Scientist: The target is the transcriptional activator protein CzcR, from the Parcubacteria group.

Target sequence: MKKKILVIEDDFPLASALKNKLSKEGFSVRVARNGKSGLETFVSYKPDLILLDIVMPIMDGMEMLRLLRLEPSGKEAKVIVLTNLNDAAKTAQAVQRGVRDYLVKSDWKMADLIKKVKEKLK

Starting minibinder: MIRIEDIDFTNARSNQKLVLRDGDVEMVVFFLTAPDDDGRPRDVVLVLQRDRSRGSSFEAAFLGGLADAKRFLRKSRIGRQALAEAEREAR

In silico complex, binder last:
């Protein structure tokens, strides 16, 4: 079975690029455009990994992550956060909620993301 | 002693951000103030670190109170650089 990735990203060009590239690498991929939709998709899709963009201020991804960690299947769900490291409060919230891996949107390449995804899913 | 699970980062104030590099190691240090569950303001430090020889992702290296953060940072050359820089900016 293909490993399943949930991308939580409101920026359509980025979300599309992530979906296309990860699908080409052999992953099953779904996109959610906000935290509420992301949590609903998590429950039904049961992804092996979540890519969570915390840069967009209209996304409720921090609340989704909080609620995710209250779910039995979500307590240890693997998450990589996409950030620009300019929002210290959101970054601290993610760390408090058990996220250990962070990619800086301004200086990562798709190849770096693919490598980290494969590493987390190995 | 600060219990990080008791800190409400939603209302956090970011006081300072340091970005340091020592060879392939890069460290980002955030100094924040955020209320605990009694509403008292607490100083908190977040440290992210990466080794560029291993990849481009950062990992969370530390999140805790200021005293514990100073102990953590003193253990490495790049961490001692962070402490020195924080003291210069505080003047």

Colleague: Every structure and binding outcome here is computed, not measured.

Scientist: With the starting design as the template, what does L48->Y/A60->D do?

Colleague: It is predicted to be severely damaging. Binder Y48 gains a hydrogen bond to target T91 but leaves target Y102. Binder position 60 loses its packing on target V95 and its backbone bond to target R100. A charge beside valine may be costly, though either change could be responsible.

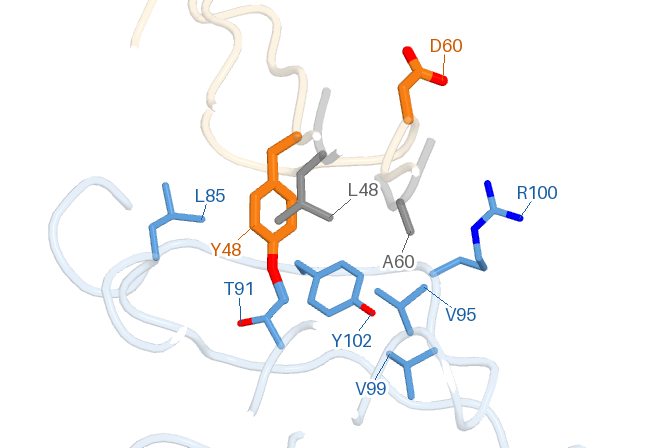
L48->Y/A60->D near target L85, T91, V95, R100 and Y102, with old side chains gray, new ones orange and target residues blue. Dashes in these pictures mark polar contacts in a single prediction; some don't hold up in repeat predictions, and the text doesn't count them.

Scientist: And E85->L, in the binder's second helix?

Colleague: That is predicted to be tolerated, and the template stays. Neither side chain makes lasting contact with the target.

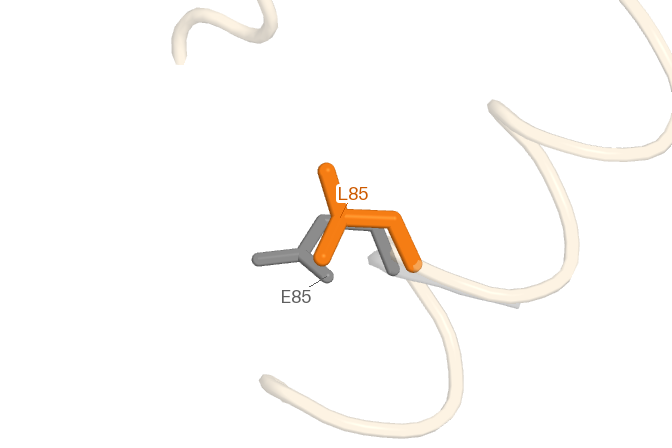
E85->L, with no target residue close enough to draw.

Scientist: What about E5->Q, in a loop?

Colleague: Predicted binding hardly moves. Both residues only graze target Q96, so the charge seems unimportant. Binder S57 loses its hydrogen bond to target K116 at no evident cost.

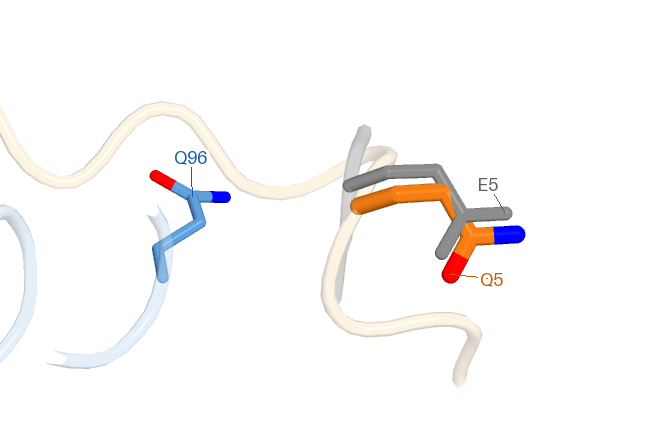
E5->Q beside target Q96.

Scientist: How does R50->N/S57->R fare?

Colleague: The pair is predicted to weaken binding greatly. Short, neutral N50 gives up the binder's salt bridge to target D107. Binder S57 nestled against target L103 and K116, whereas the long arginine just brushes target D101 and Y102. Either loss could matter.

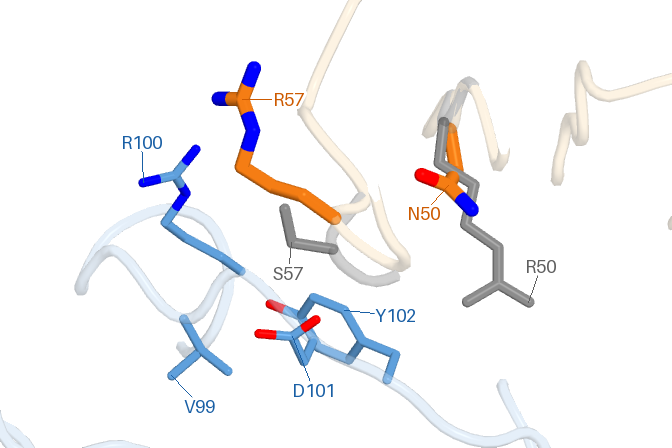
R50->N/S57->R near target V99, R100, D101 and Y102, with the old binder laid onto the new pose.

Scientist: Next is F9->S/K17->L.

Colleague: This variant is predicted to be damaging. The binder's F9 ring lay across target A92, Q93 and Q96, a surface serine is too small to cover. Binder L17 rests on target L85 but cannot make lysine's hydrogen bonds to that residue's backbone and to target N86. This variant alone cannot separate the two effects.

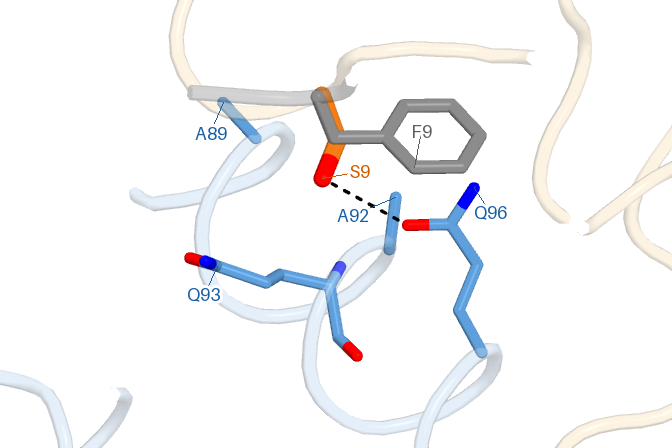
F9->S near target A89, A92, Q93 and Q96.

Scientist: What happens with F58->W/L63->F, both in the fourth strand?

Colleague: They are predicted to weaken binding sharply. Binder W58 still touches target L85 and V104 and keeps its backbone bond to target Y102, now packing against that residue too. Binder F63, however, loses leucine's hold on target V95 and Q96. Extra bulk may fit poorly at either site.

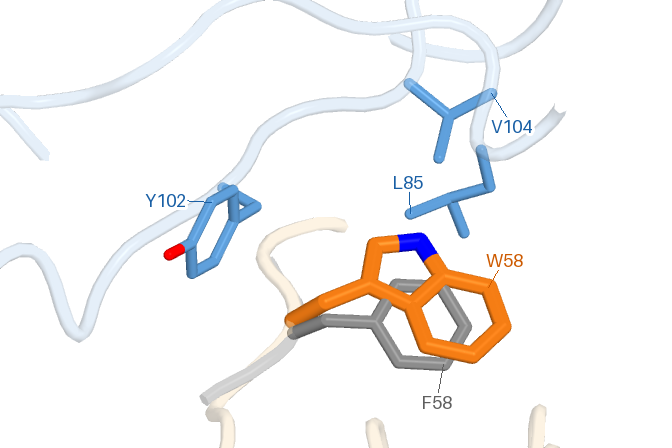
F58->W among target L85, Y102 and V104.

Scientist: And L63->V alone?

Colleague: It is predicted to be tolerated, with no gain, so the template keeps leucine. Valine lets go of target Q96 but stays on target V95, which suggests that this hydrophobic contact matters more.

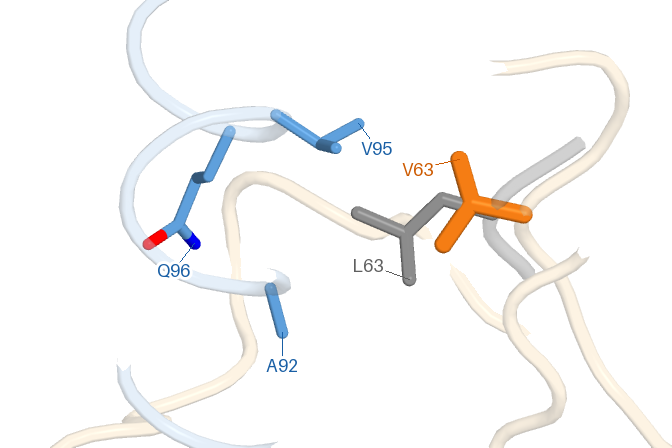
L63->V near target A92, V95 and Q96.

Scientist: What does F30->W do in the second strand?

Colleague: This change is predicted to strengthen binding, and the variant becomes the template. Tryptophan keeps phenylalanine's contacts with target L85 and A88 and extends to target T91. Binder L32 slips off target A88, while binder A12 meets target A89. The broader ring probably helps by burying more of this largely nonpolar patch.

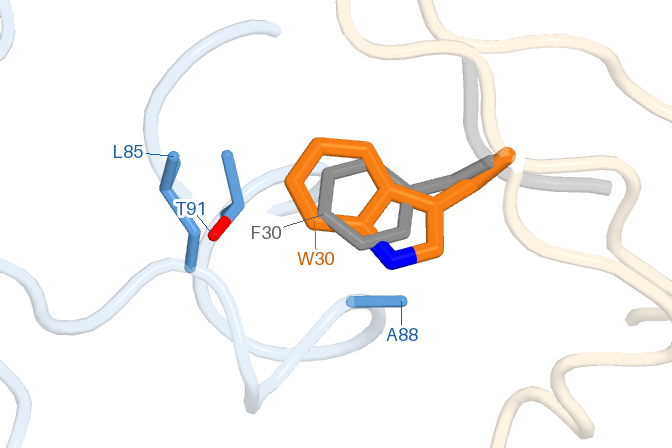
F30->W against target L85, A88 and T91.

Scientist: On that template, what about the loop changes E5->Y/T10->R?

Colleague: They are predicted to be neutral and are not kept. Before and after, binder position 5 only skims target Q96, and position 10 skims target A89 and Q93. Longer side chains find no firm partner.

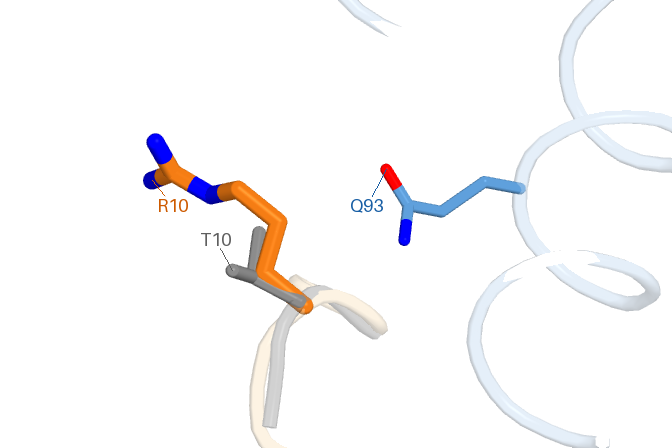
T10->R beside target Q93.

Scientist: K17->E reverses a charge in the first strand. What follows?

Colleague: The reversal is predicted to be tolerated, though it brings no benefit. Glutamate loses the hydrogen bonds to target N86 and the backbone of target L85, so these appear dispensable. Water may satisfy those groups about as well.

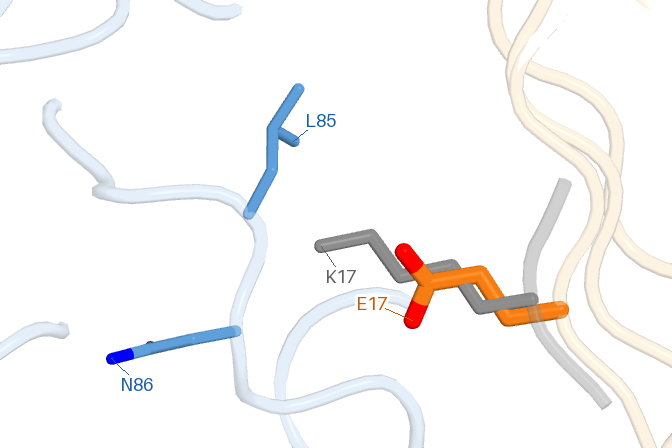
K17->E near target L85 and N86.

Scientist: How about S56->N/A60->L?

Colleague: Together they are predicted to weaken binding. Both keep their partners: binder N56 bonds to target D112, and binder L60 sits on target V95 with its backbone bond to target R100 intact. Yet binder L46 loses target V95, and binder L63 loses target Q96. A new salt bridge from binder E59 to target K116 does not compensate. Leucine may crowd its neighbours, though it is not tested alone.

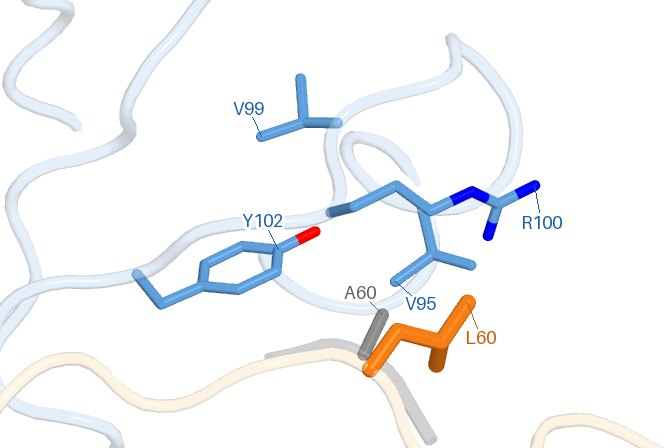
A60->L near target V95, V99, R100 and Y102.

Scientist: And F9->N?

Colleague: That is predicted to be damaging. The ring's packing on target A92 and Q96 gives way to glancing contact with target D87 and A89, and binder I4 loses its backbone bond to target Q96. The ring seems to anchor this loop, which would also fit the earlier serine variant.

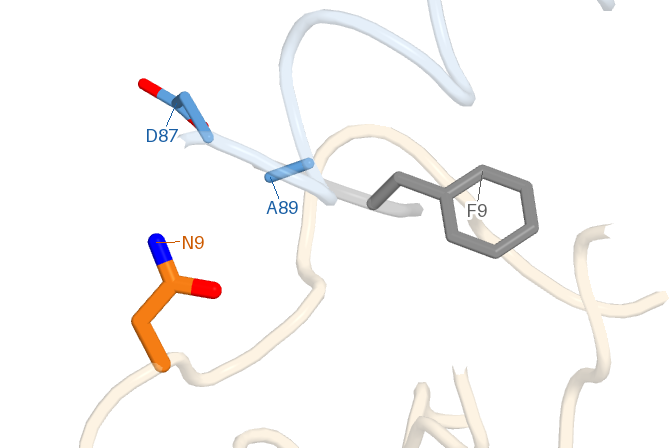
F9->N near target D87 and A89, with the old binder laid onto the new pose.

Scientist: What does F58->E do?

Colleague: It is predicted to be highly damaging. Packing on target L85 and V104 disappears, along with the backbone bond to target Y102. Binder E59 takes up contact with Y102 instead, and binder S56 leaves target D112. A carboxylate presumably cannot settle on that hydrophobic patch, so the strand shifts.

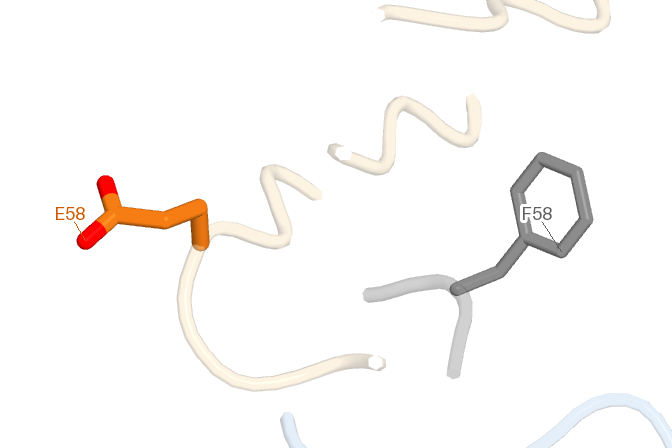
F58->E, with the old binder laid onto the new pose and no target residue close enough to draw.

Scientist: What about the loop change I7->L?

Colleague: Predicted binding is essentially unchanged, so isoleucine stays. This position bonds to target Q96 through its backbone, which leucine supplies equally well.

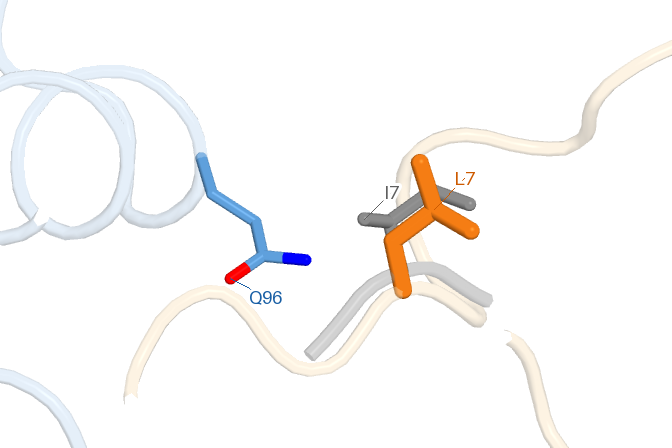
I7->L beside target Q96.

Scientist: And S56->L?

Colleague: It is predicted to be tolerated, leaving the template as it is. Leucine cannot form serine's hydrogen bond to target D112 but still lies against that residue. The bond itself appears optional.

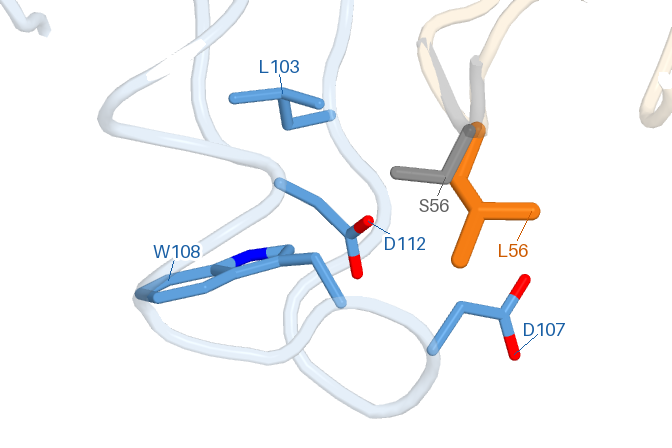
S56->L near target L103, D107, W108 and D112.

Scientist: How does E5->M/L46->V turn out?

Colleague: This pair is predicted to be advantageous, giving a new template. Binder M5 remains marginal at target Q96. Binder V46, in the third strand, keeps target A92 and V95 and releases target T91. Elsewhere, binder F9 regains target Q93, binder L32 returns to target A88, and binder E59 forms a salt bridge with target K116. The smaller valine may let the surfaces settle together, but neither change is isolated, so the credit is uncertain.

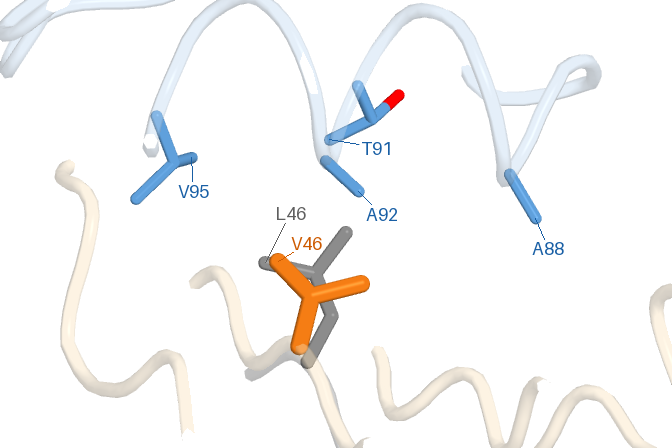
L46->V near target A88, T91, A92 and V95.

Scientist: From there, what about S56->G/L63->V?

Colleague: The combination is predicted to weaken binding and is not kept. Binder G56 loses both the hydrogen bond and the packing at target D112, while binder V63 holds target V95 but not Q96. Valine was tolerated on an earlier template, so glycine's missing side chain or added flexibility may be the cause, though the losses could also add up.

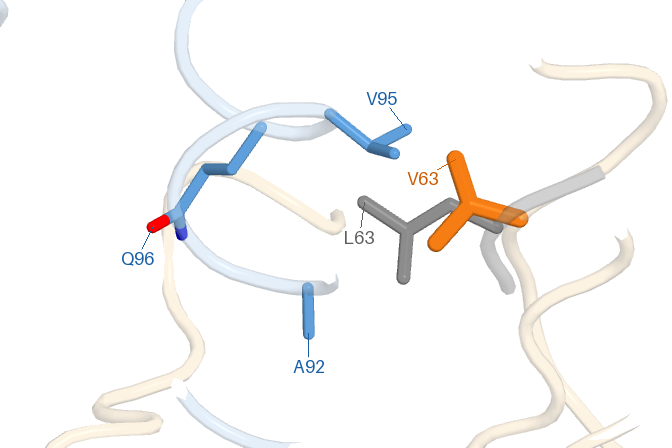
L63->V beside target A92, V95 and Q96.

Scientist: Which design is best overall?

Colleague: The one carrying E5->M/F30->W/L46->V. It is predicted to bind better than the start, with a confidently modelled interface.

Final sequence: MIRIMDIDFTNARSNQKLVLRDGDVEMVVWFLTAPDDDGRPRDVVVVLQRDRSRGSSFEAAFLGGLADAKRFLRKSRIGRQALAEAEREAR

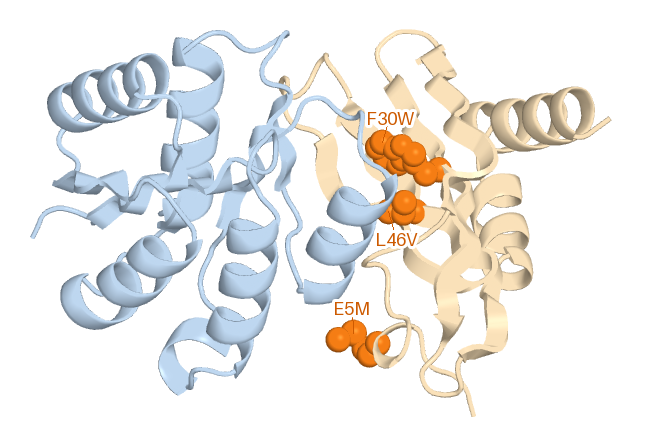
The final complex, with the target pale blue, the binder pale orange and side chains that differ from the start as orange spheres.

Scientist: So what does this target want from a binder?

Colleague: The predictions favor hydrophobic side chains of well-matched size, beside a strand that pairs with the backbone of target R100 and Y102. Aromatic rings carry much of the interface: binder F58 on target L85 and V104, binder F9 on target A92, Q93 and Q96, and binder W30 on target L85, A88 and T91. Around target V95, they favor modest aliphatic residues, namely binder V46, A60 and L63.

They disfavor a charge at binder position 58 and small polar residues at 9. Evidence from paired changes also argues for keeping binder L48, S57 and R50, with its salt bridge to target D107, and for avoiding charge or bulk at 60, a ring at 63 and glycine at 56. Binder positions 5, 10, 17 and 85 look permissive, and the side-chain hydrogen bonds at 17 and 56 seem to matter less than close packing.